# Mutations in a minibinder against Escherichia coli YjjA

Target, the uncharacterized protein YjjA (possibly one domain of it): ASWKDALSSAASELGNQNSTTQEGGWSLASLTNLLSSGNQALSADNMNNAAGILQYCAKQKLASVTDAENIKNQVLEKLGLNSEEQKEDTNYLDGIQGLLKTKDGQQLNLDNIGTTPLAEKVKTKACDLVLKQGLNFIS

Starting binder, 67 residues: EKLKEKYLKELEELMEEVGFSERMKRKIKEVFELAYEEFGGSEEGVEEAAIEIYIFIVIAKELKKKK

Predicted starting complex, target first:
């Protein structure tokens, strides 16, 4: 048995303790899907949010500033999101503040997961994955 | 060995902040111990497992906040 099977068992137990009936099944499904996807769970739900996250990553020096800003600009261009729309787009603005909106319908605030060495590695991993997501989007 | 204990401490501090029960904290630590054994104590494997467990805990925190 792999450690991921054991983690999946823990996720099922945690999901069963969730008292929110409307989202209990979705919460369990989200946890299970996260474990199946591993690091891919850090992919942004939409490219507007991804662009914002890339700006966050550049500002925090969690990724190459040049690469992150360049890919962000190309993503924004492909989306057709001009400077005025950027000022009002909630997904983009949330991303700038570090709020990653994952495809599982969850939100991960990169600015609020901690400052320990492990937390920094998690943030770097998220930035790398979103950068890869941006590259795939513009290629 | 020392890397394992470092990550266990960081994971426990996160679980305490999130508010996991003692039962769940113990279960998650056992998951990490199993990963450590499966990777033969390799630094890269142990680090990857720690990262994935960290992400799991943070996402679980966000799911609780949706209440």
């Amino acid at each position: 048995a792999s450690w991921k099977d054991a983690l999946s068992s823990a996720a099922s137990e945690l999901g069963n303790q969730n008292s929110t009936t409307q989202e209990g099944g979705w919460s369990l499904a989200s946890l299970t899907n996260l474990l199946s996807s591993g690091n891919q769970a850090l992919s942004a739900d939409n490219m507007n949010n991804a662009a914002g996250i890339l700006q966050y990553c550049a500002k925090q020096k969690l990724a190459s500033v040049t690469d992150a800003e360049n890919i962000k600009n190309q993503v924004l261009e492909k989306l057709g999101l001009n400077s005025e729309e950027q000022k009002e787009d909630t997904n983009y603005l949330d991303g700038i503040q570090g709020l990653l909106k994952t495809k599982d319908g969850q939100q991960l605030n990169l600015d609020n997961i901690g400052t320990t060495p492990l937390a920094e590695k998690v943030k770097t991993k998220a930035c790398d994955l979103v950068l890869k997501q941006g590259l795939n989007f513009i290629s | 060995e020392k890397l394992k204990e470092k990550y266990l401490k960081e994971l426990e501090e996160l679980m305490e902040e999130v508010g996991f029960s003692e039962r769940m904290k113990r279960k998650i630590k056992e998951v990490f111990e199993l990963a450590y054994e499966e990777f033969g104590g390799s630094e890269e494997g142990v680090e990857e497992a720690a990262i994935e467990i960290y992400i799991f805990i943070v996402i679980a925190k966000e799911l609780k906040k949706k209440k």

The three-helix binder covered a largely hydrophobic site. Its second and third helices enclosed target Trp3, its first and third met target Leu118, and the third also ran past target Leu31, Leu42, Leu108 and Val122. Target Lys4, Glu13, Lys121 and Lys125 formed salt bridges with it. All structures were computed, and each mutation's effect was inferred from those predictions rather than measured. Each candidate was made from the parent sequence, the best binder up to that point, and compared with it.

1. Changing leucine 11 to isoleucine, leucine 34 to methionine and leucine 63 to lysine left predicted binding about the same. Binder Met34 reached beyond target Trp3 to Ser2 and Ala6, while binder Ile11 only grazed target Leu118. Late in the third helix, Lys63 gave up target Leu31 but hydrogen-bonded to target Ser27 and Gln106. These gains and losses may have cancelled.

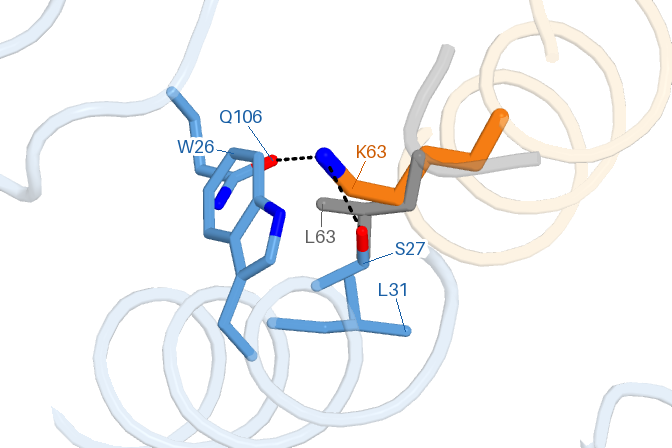
Leucine 63 to lysine, with the old side chain gray, the new one orange, and target Trp26, Ser27, Leu31 and Gln106 blue. Each close-up shows one of several predicted models, with close polar atoms joined by dashes; the text goes by what most predictions agree on, which may be fewer bonds.

2. With valine 31 to isoleucine, leucine 34 to methionine, isoleucine 55 to phenylalanine and lysine 66 to arginine, the candidate was predicted to bind worse. Midway along the third helix, Phe55 exchanged target Leu34 and Leu42 for Leu35, Leu108 and Ile113. In the first helix, Glu10 lost its hydrogen bonds to target Thr116 and the Leu118 backbone, suggesting that the added bulk had shifted the binder.

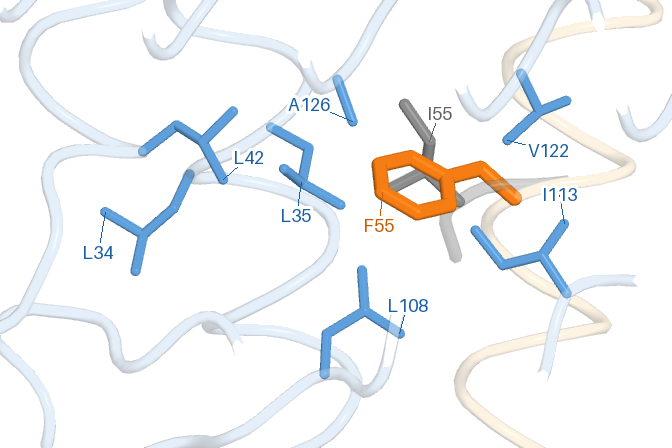
Isoleucine 55 to phenylalanine, with target Leu35, Leu42, Leu108 and Val122.

3. Valine 31 to isoleucine, isoleucine 55 to methionine and leucine 63 to alanine made no appreciable difference to predicted binding. On the second helix, the slightly larger Ile31 added target Trp3. Binder Met55, however, kept target Leu42 while losing Leu34 and Val122, and binder Ala63 left target Leu31 but formed a backbone hydrogen bond with target Ser27.

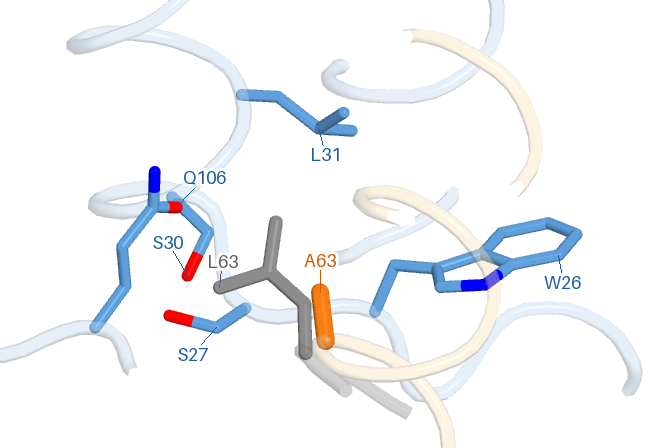
Leucine 63 to alanine, with target Trp26, Ser27 and Leu31.

4. A candidate combining lysine 6 to methionine, lysine 27 to phenylalanine, glutamate 52 to histidine and isoleucine 59 to phenylalanine was predicted to bind slightly worse. Binder Phe59 reached target Leu42, Thr102 and Leu108, but binder positions 27 and 52 lost their salt bridges to target Glu13 and Lys4. Losing both may have outweighed the added packing.

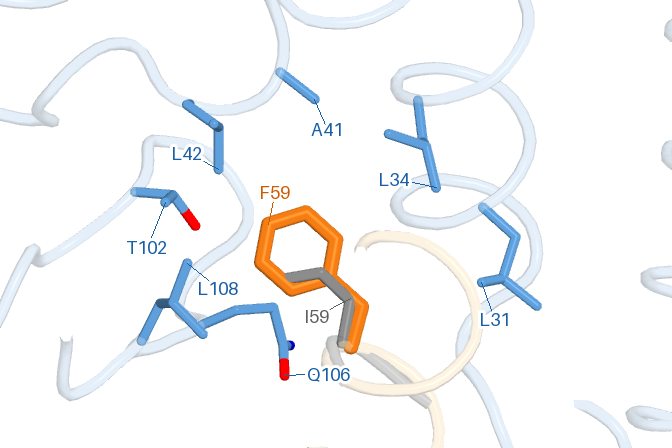
Isoleucine 59 to phenylalanine, with target Leu34, Leu42, Thr102 and Leu108.

5. After glutamate 52 to histidine, leucine 63 to alanine, lysine 66 to arginine and lysine 67 to asparagine, predicted binding was essentially unchanged. Binder His52 replaced the salt bridge to target Lys4 with a hydrogen bond to target Asn39, plausibly an even exchange. At the binder's tail, Arg66 and Asn67 hydrogen-bonded to the target backbone, while Ala63 lost most of the leucine's packing.

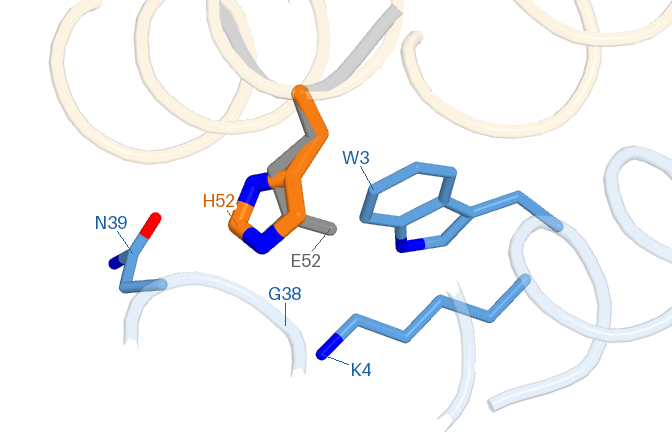
Glutamate 52 to histidine, with target Trp3, Lys4, Gly38 and Asn39.

6. Lysine 27 to phenylalanine, valine 31 to isoleucine, isoleucine 55 to phenylalanine and lysine 67 to asparagine gave a candidate predicted to bind worse. Binder Phe55 gained target Lys125 and Ala126, but binder Phe27 could not keep the salt bridge to target Glu13. As in candidate 2, the first helix lost contacts with target Leu118, a possible shared cause.

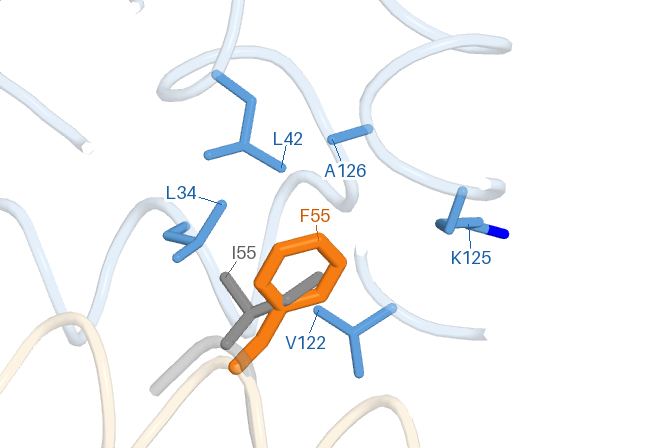
Isoleucine 55 to phenylalanine, with target Leu42, Val122, Lys125 and Ala126.

7. The candidate carrying lysine 27 to histidine, alanine 49 to methionine, tyrosine 54 to histidine and glutamate 62 to serine was predicted to bind about as well as the parent sequence. The replacements largely preserved existing roles. Binder His54 kept the tyrosine's hydrogen bond to the backbone of target Ile113, binder His27 hydrogen-bonded to target Glu13, and binder Met49 still lay against target Trp3.

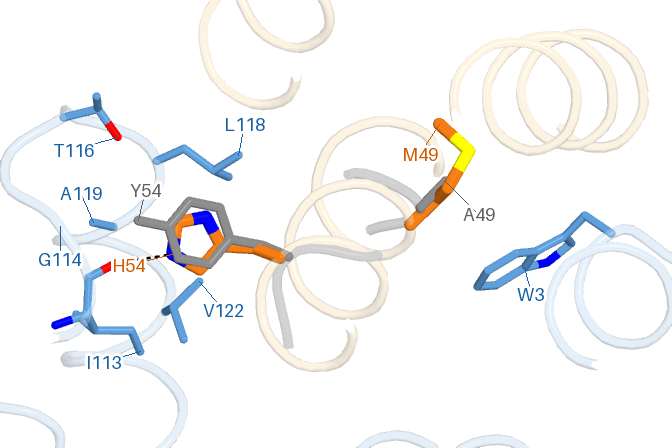
Tyrosine 54 to histidine and alanine 49 to methionine, with target Trp3, Ile113, Leu118 and Val122.

8. With isoleucine 55 to phenylalanine, valine 58 to leucine, lysine 66 to arginine and lysine 67 to asparagine, the candidate was predicted to bind slightly better and replaced the starting binder as the parent sequence. Binder Phe55 spanned target Leu42, Leu108, Val122, Lys125 and Ala126, a mostly nonpolar surface suited to a broad ring. One turn along, Leu58 retained target Leu108 and Ile113. Unlike in candidates 2 and 6, the first helix kept its contacts, so the ring's value probably depended on the accompanying mutations.

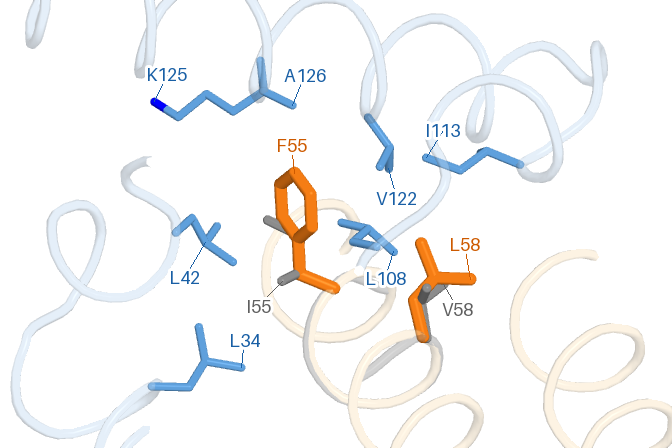
Isoleucine 55 to phenylalanine and valine 58 to leucine, with target Leu42, Leu108, Ile113 and Val122.

9. Phenylalanine 56 to leucine, isoleucine 59 to phenylalanine and leucine 63 to alanine produced a candidate predicted to bind better, and all were carried forward. Binder Leu56 covered target Leu7, Ala11, Leu14 and Leu31, as the larger ring had. Binder Phe59 left target Leu34 for Leu31, Thr102 and Gln106, taking over some partners of the old binder Leu63. Smaller neighbours may have made room for this ring, though no mutation was tested alone.

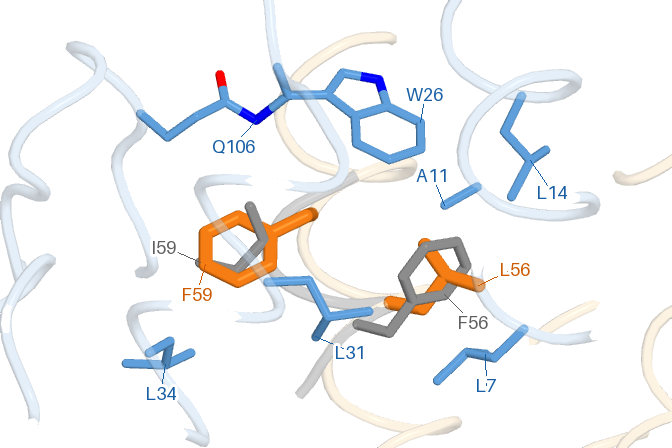
Phenylalanine 56 to leucine and isoleucine 59 to phenylalanine, with target Leu7, Leu14, Leu31 and Gln106.

10. Mutating valine 31 to isoleucine, glutamate 52 to histidine, lysine 64 to arginine and lysine 65 to arginine scarcely moved predicted binding. Binder Ile31 added target Trp3, and binder Arg64 hydrogen-bonded to target Asn18. Binder His52 lost the salt bridge to target Lys4, but binder Glu48 took it up, perhaps cushioning the change.

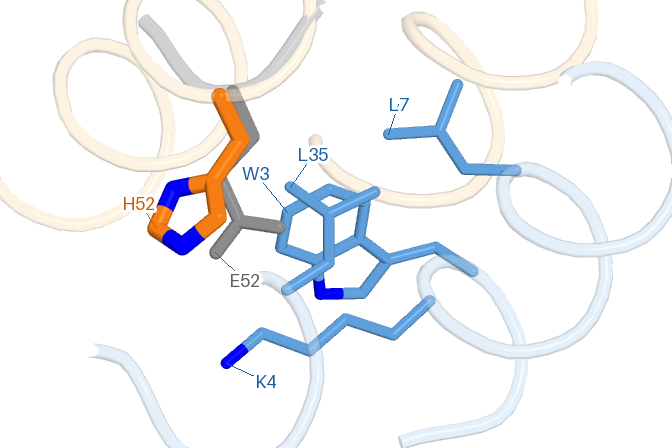
Glutamate 52 to histidine, with target Trp3, Lys4, Leu7 and Leu35.

11. Valine 31 to isoleucine, glutamate 37 to aspartate and alanine 60 to valine left predicted binding level with the parent sequence. Binder Ile31 reached target Trp3 and binder Val60 settled against target Leu14, while binder position 37 had no lasting partner before or after. The contacts did not clearly explain why the extra packing brought no gain.

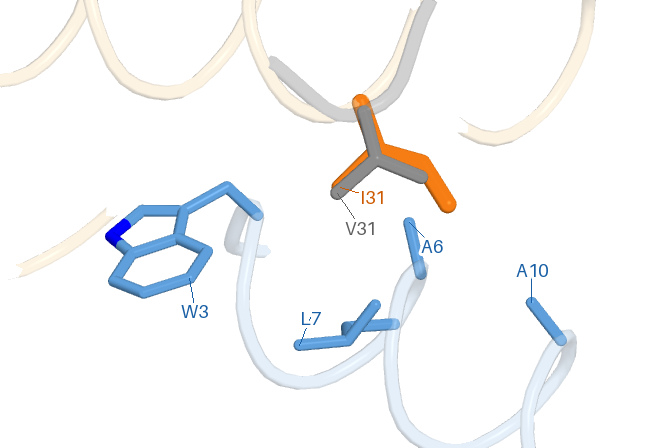
Valine 31 to isoleucine, with target Trp3, Ala6, Leu7 and Ala10.

12. With arginine 23 to asparagine, glutamate 47 to aspartate and arginine 66 to leucine, the candidate was predicted to bind much as before. The shorter binder Asp47 still paired with target Lys121. Binder Asn23 lost a salt bridge to target Glu13, which may have mattered little while binder Lys27 supplied another. Binder Leu66 traded a hydrogen bond to the backbone of target Gly105 for contact with target Trp26.

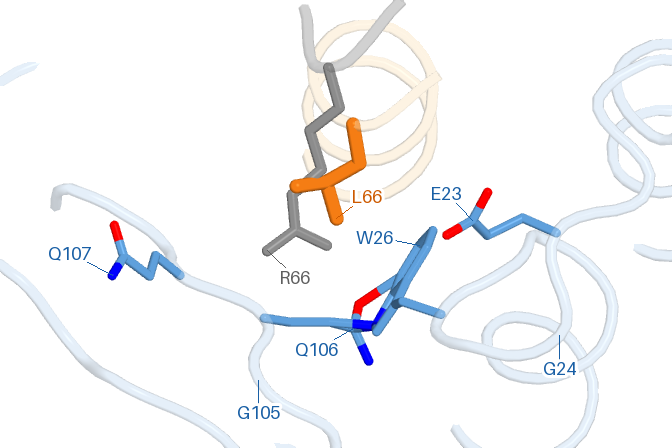
Arginine 66 to leucine, with target Trp26, Gly105 and Gln106.

13. Phenylalanine 39 to serine, phenylalanine 55 to methionine, leucine 56 to phenylalanine and glutamate 62 to aspartate yielded a candidate predicted to bind worse. On the second helix, the small, polar Ser39 lost the aromatic contact with target Trp3. Binder Met55 exchanged target Leu108 for Leu42, and binder Phe56 left target Leu14 and Leu31 for Leu28 and Thr32. Uncovering the tryptophan was a plausible cost, but could not be separated from the rest.

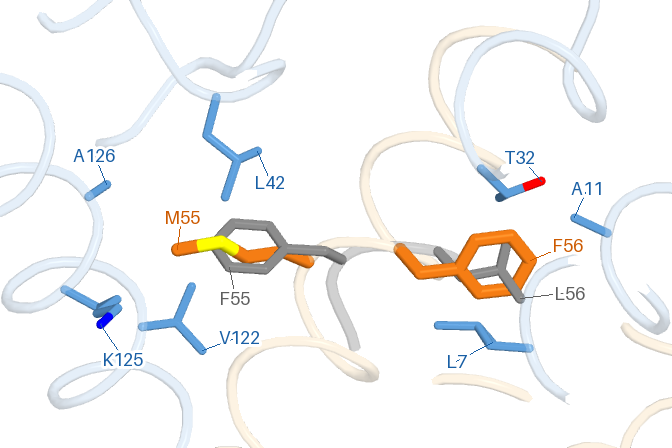
Phenylalanine 55 to methionine and leucine 56 to phenylalanine, with target Leu7, Thr32, Leu42 and Val122.

14. Following phenylalanine 20 to leucine, lysine 27 to phenylalanine, valine 31 to isoleucine and phenylalanine 55 to methionine, predicted binding held roughly steady. In a binder loop, Leu20 only brushed target Leu14, and binder Phe27 lost the polar bonds to target Ser9 and Glu13. The flexible binder Met55 lay against target Leu34, Leu42, Val122 and Lys125. Its tolerance here suggested that it had not been the main cost in candidate 13.

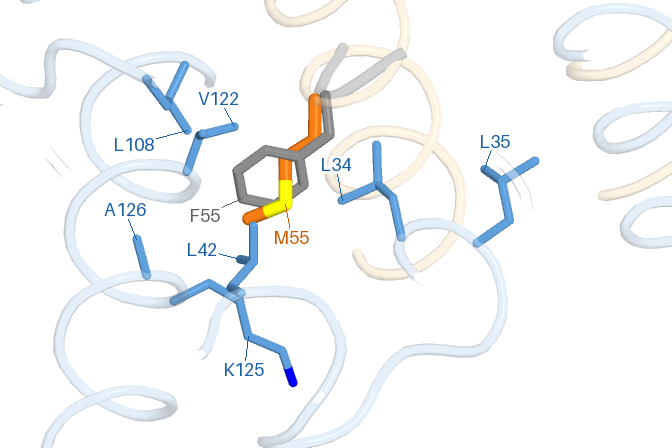
Phenylalanine 55 to methionine, with target Leu34, Leu42, Leu108 and Val122.

15. The candidate with lysine 6 to methionine, valine 31 to threonine, alanine 50 to glycine and glutamate 52 to methionine was predicted to bind neither better nor worse. Binder Met52 swapped the salt bridge to target Lys4 for nonpolar contact with target Leu7, Leu31, Leu34 and Leu35. Binder Gly50, lacking a side chain, nearly lost target Leu118, possibly offsetting any benefit. Binder Met6 and Thr31 kept their predecessors' partners.

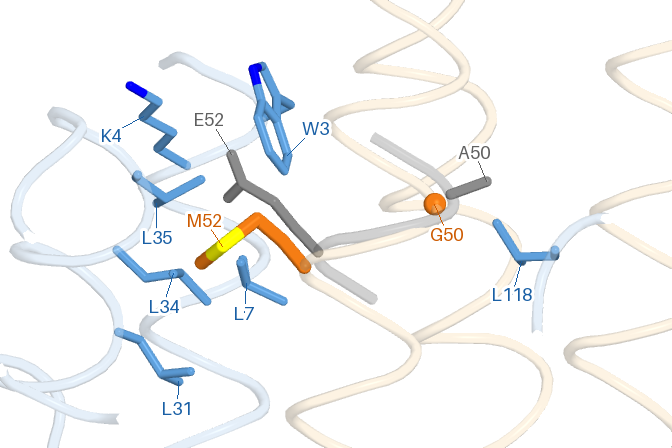
Glutamate 52 to methionine and alanine 50 to glycine, with target Lys4, Leu7, Leu35 and Leu118.

16. Combining lysine 27 to phenylalanine, valine 31 to isoleucine, leucine 34 to methionine and alanine 60 to valine gave a candidate predicted to bind better, which became the parent sequence. Binder Ile31 added target Trp3, binder Met34 added target Ser2 and Ala6, and binder Val60 met target Leu14. Binder Phe27 rested on target Ala10 without the lysine's polar bonds. Each mutation had appeared earlier in candidates that brought no gain, so the benefit probably came from their combined packing along the target's N-terminal helix.

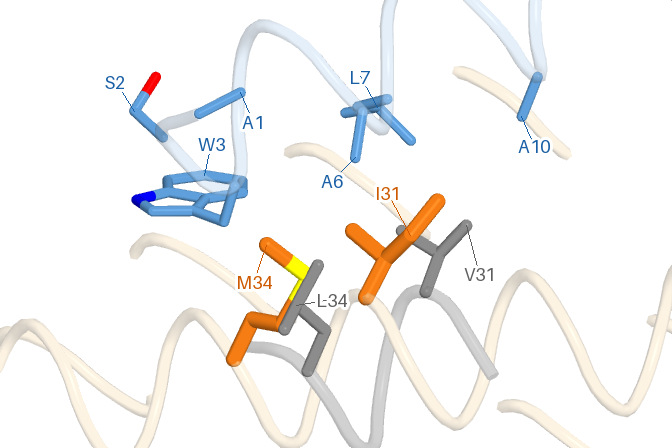
Valine 31 to isoleucine and leucine 34 to methionine, with target Ser2, Trp3, Ala6 and Leu7.

17. With glutamate 10 to methionine, phenylalanine 27 to leucine and glutamate 38 to glutamine, the candidate was predicted to bind worse. Binder Met10 still touched target Thr116 and Leu118 but no longer hydrogen-bonded to them, and binder Leu27 hardly reached target Ala10. Binder Gln38 kept the bond to the backbone of target Trp3, though without a charge. Acidic side chains suit the exposed backbone amides at the start of a helix, so removing either glutamate could have contributed.

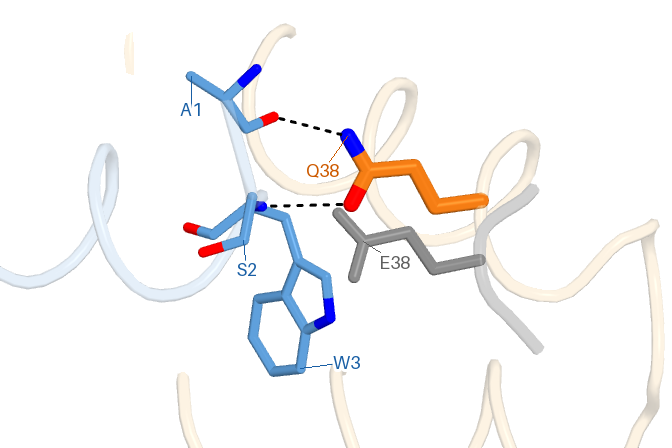
Glutamate 38 to glutamine, with target Ala1, Ser2 and Trp3.

The best design overall was candidate 16, which accumulated the mutations of candidates 8, 9 and 16. It was predicted to bind far better than the starting binder, with moderate confidence in the modelled interface.

Final binder: EKLKEKYLKELEELMEEVGFSERMKRFIKEIFEMAYEEFGGSEEGVEEAAIEIYFLILFVKEAKKRN

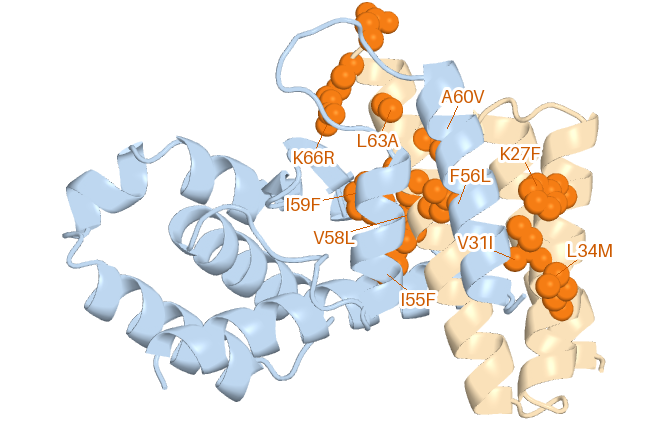
The whole final complex, with the target pale blue, the binder pale orange and side chains that differ from the start as orange spheres.

The predictions favored broad hydrophobic coverage of the target's N-terminal helix. Binder Ile31, Met34 and Phe39 surrounded target Trp3, while binder Phe27, Leu56 and Val60 continued the cover toward target Leu14. On the third helix, they favored aromatic rings at 55 and 59 against the patch around target Leu42 and Leu108, accompanied by leucines at 56 and 58 and a small alanine at 63. These residues succeeded in groups, and none was shown to help alone.

Among polar contacts, the predictions favored keeping a hydrogen-bond acceptor such as glutamate at binder position 10, since every candidate that lost its bond to the backbone of target Leu118 was predicted to bind worse. Individual salt bridges were more replaceable, and the binder's tail tolerated varied side chains. The changes to avoid appeared to be a small polar residue at binder position 39 and added bulk that loosened the first helix from target Leu118.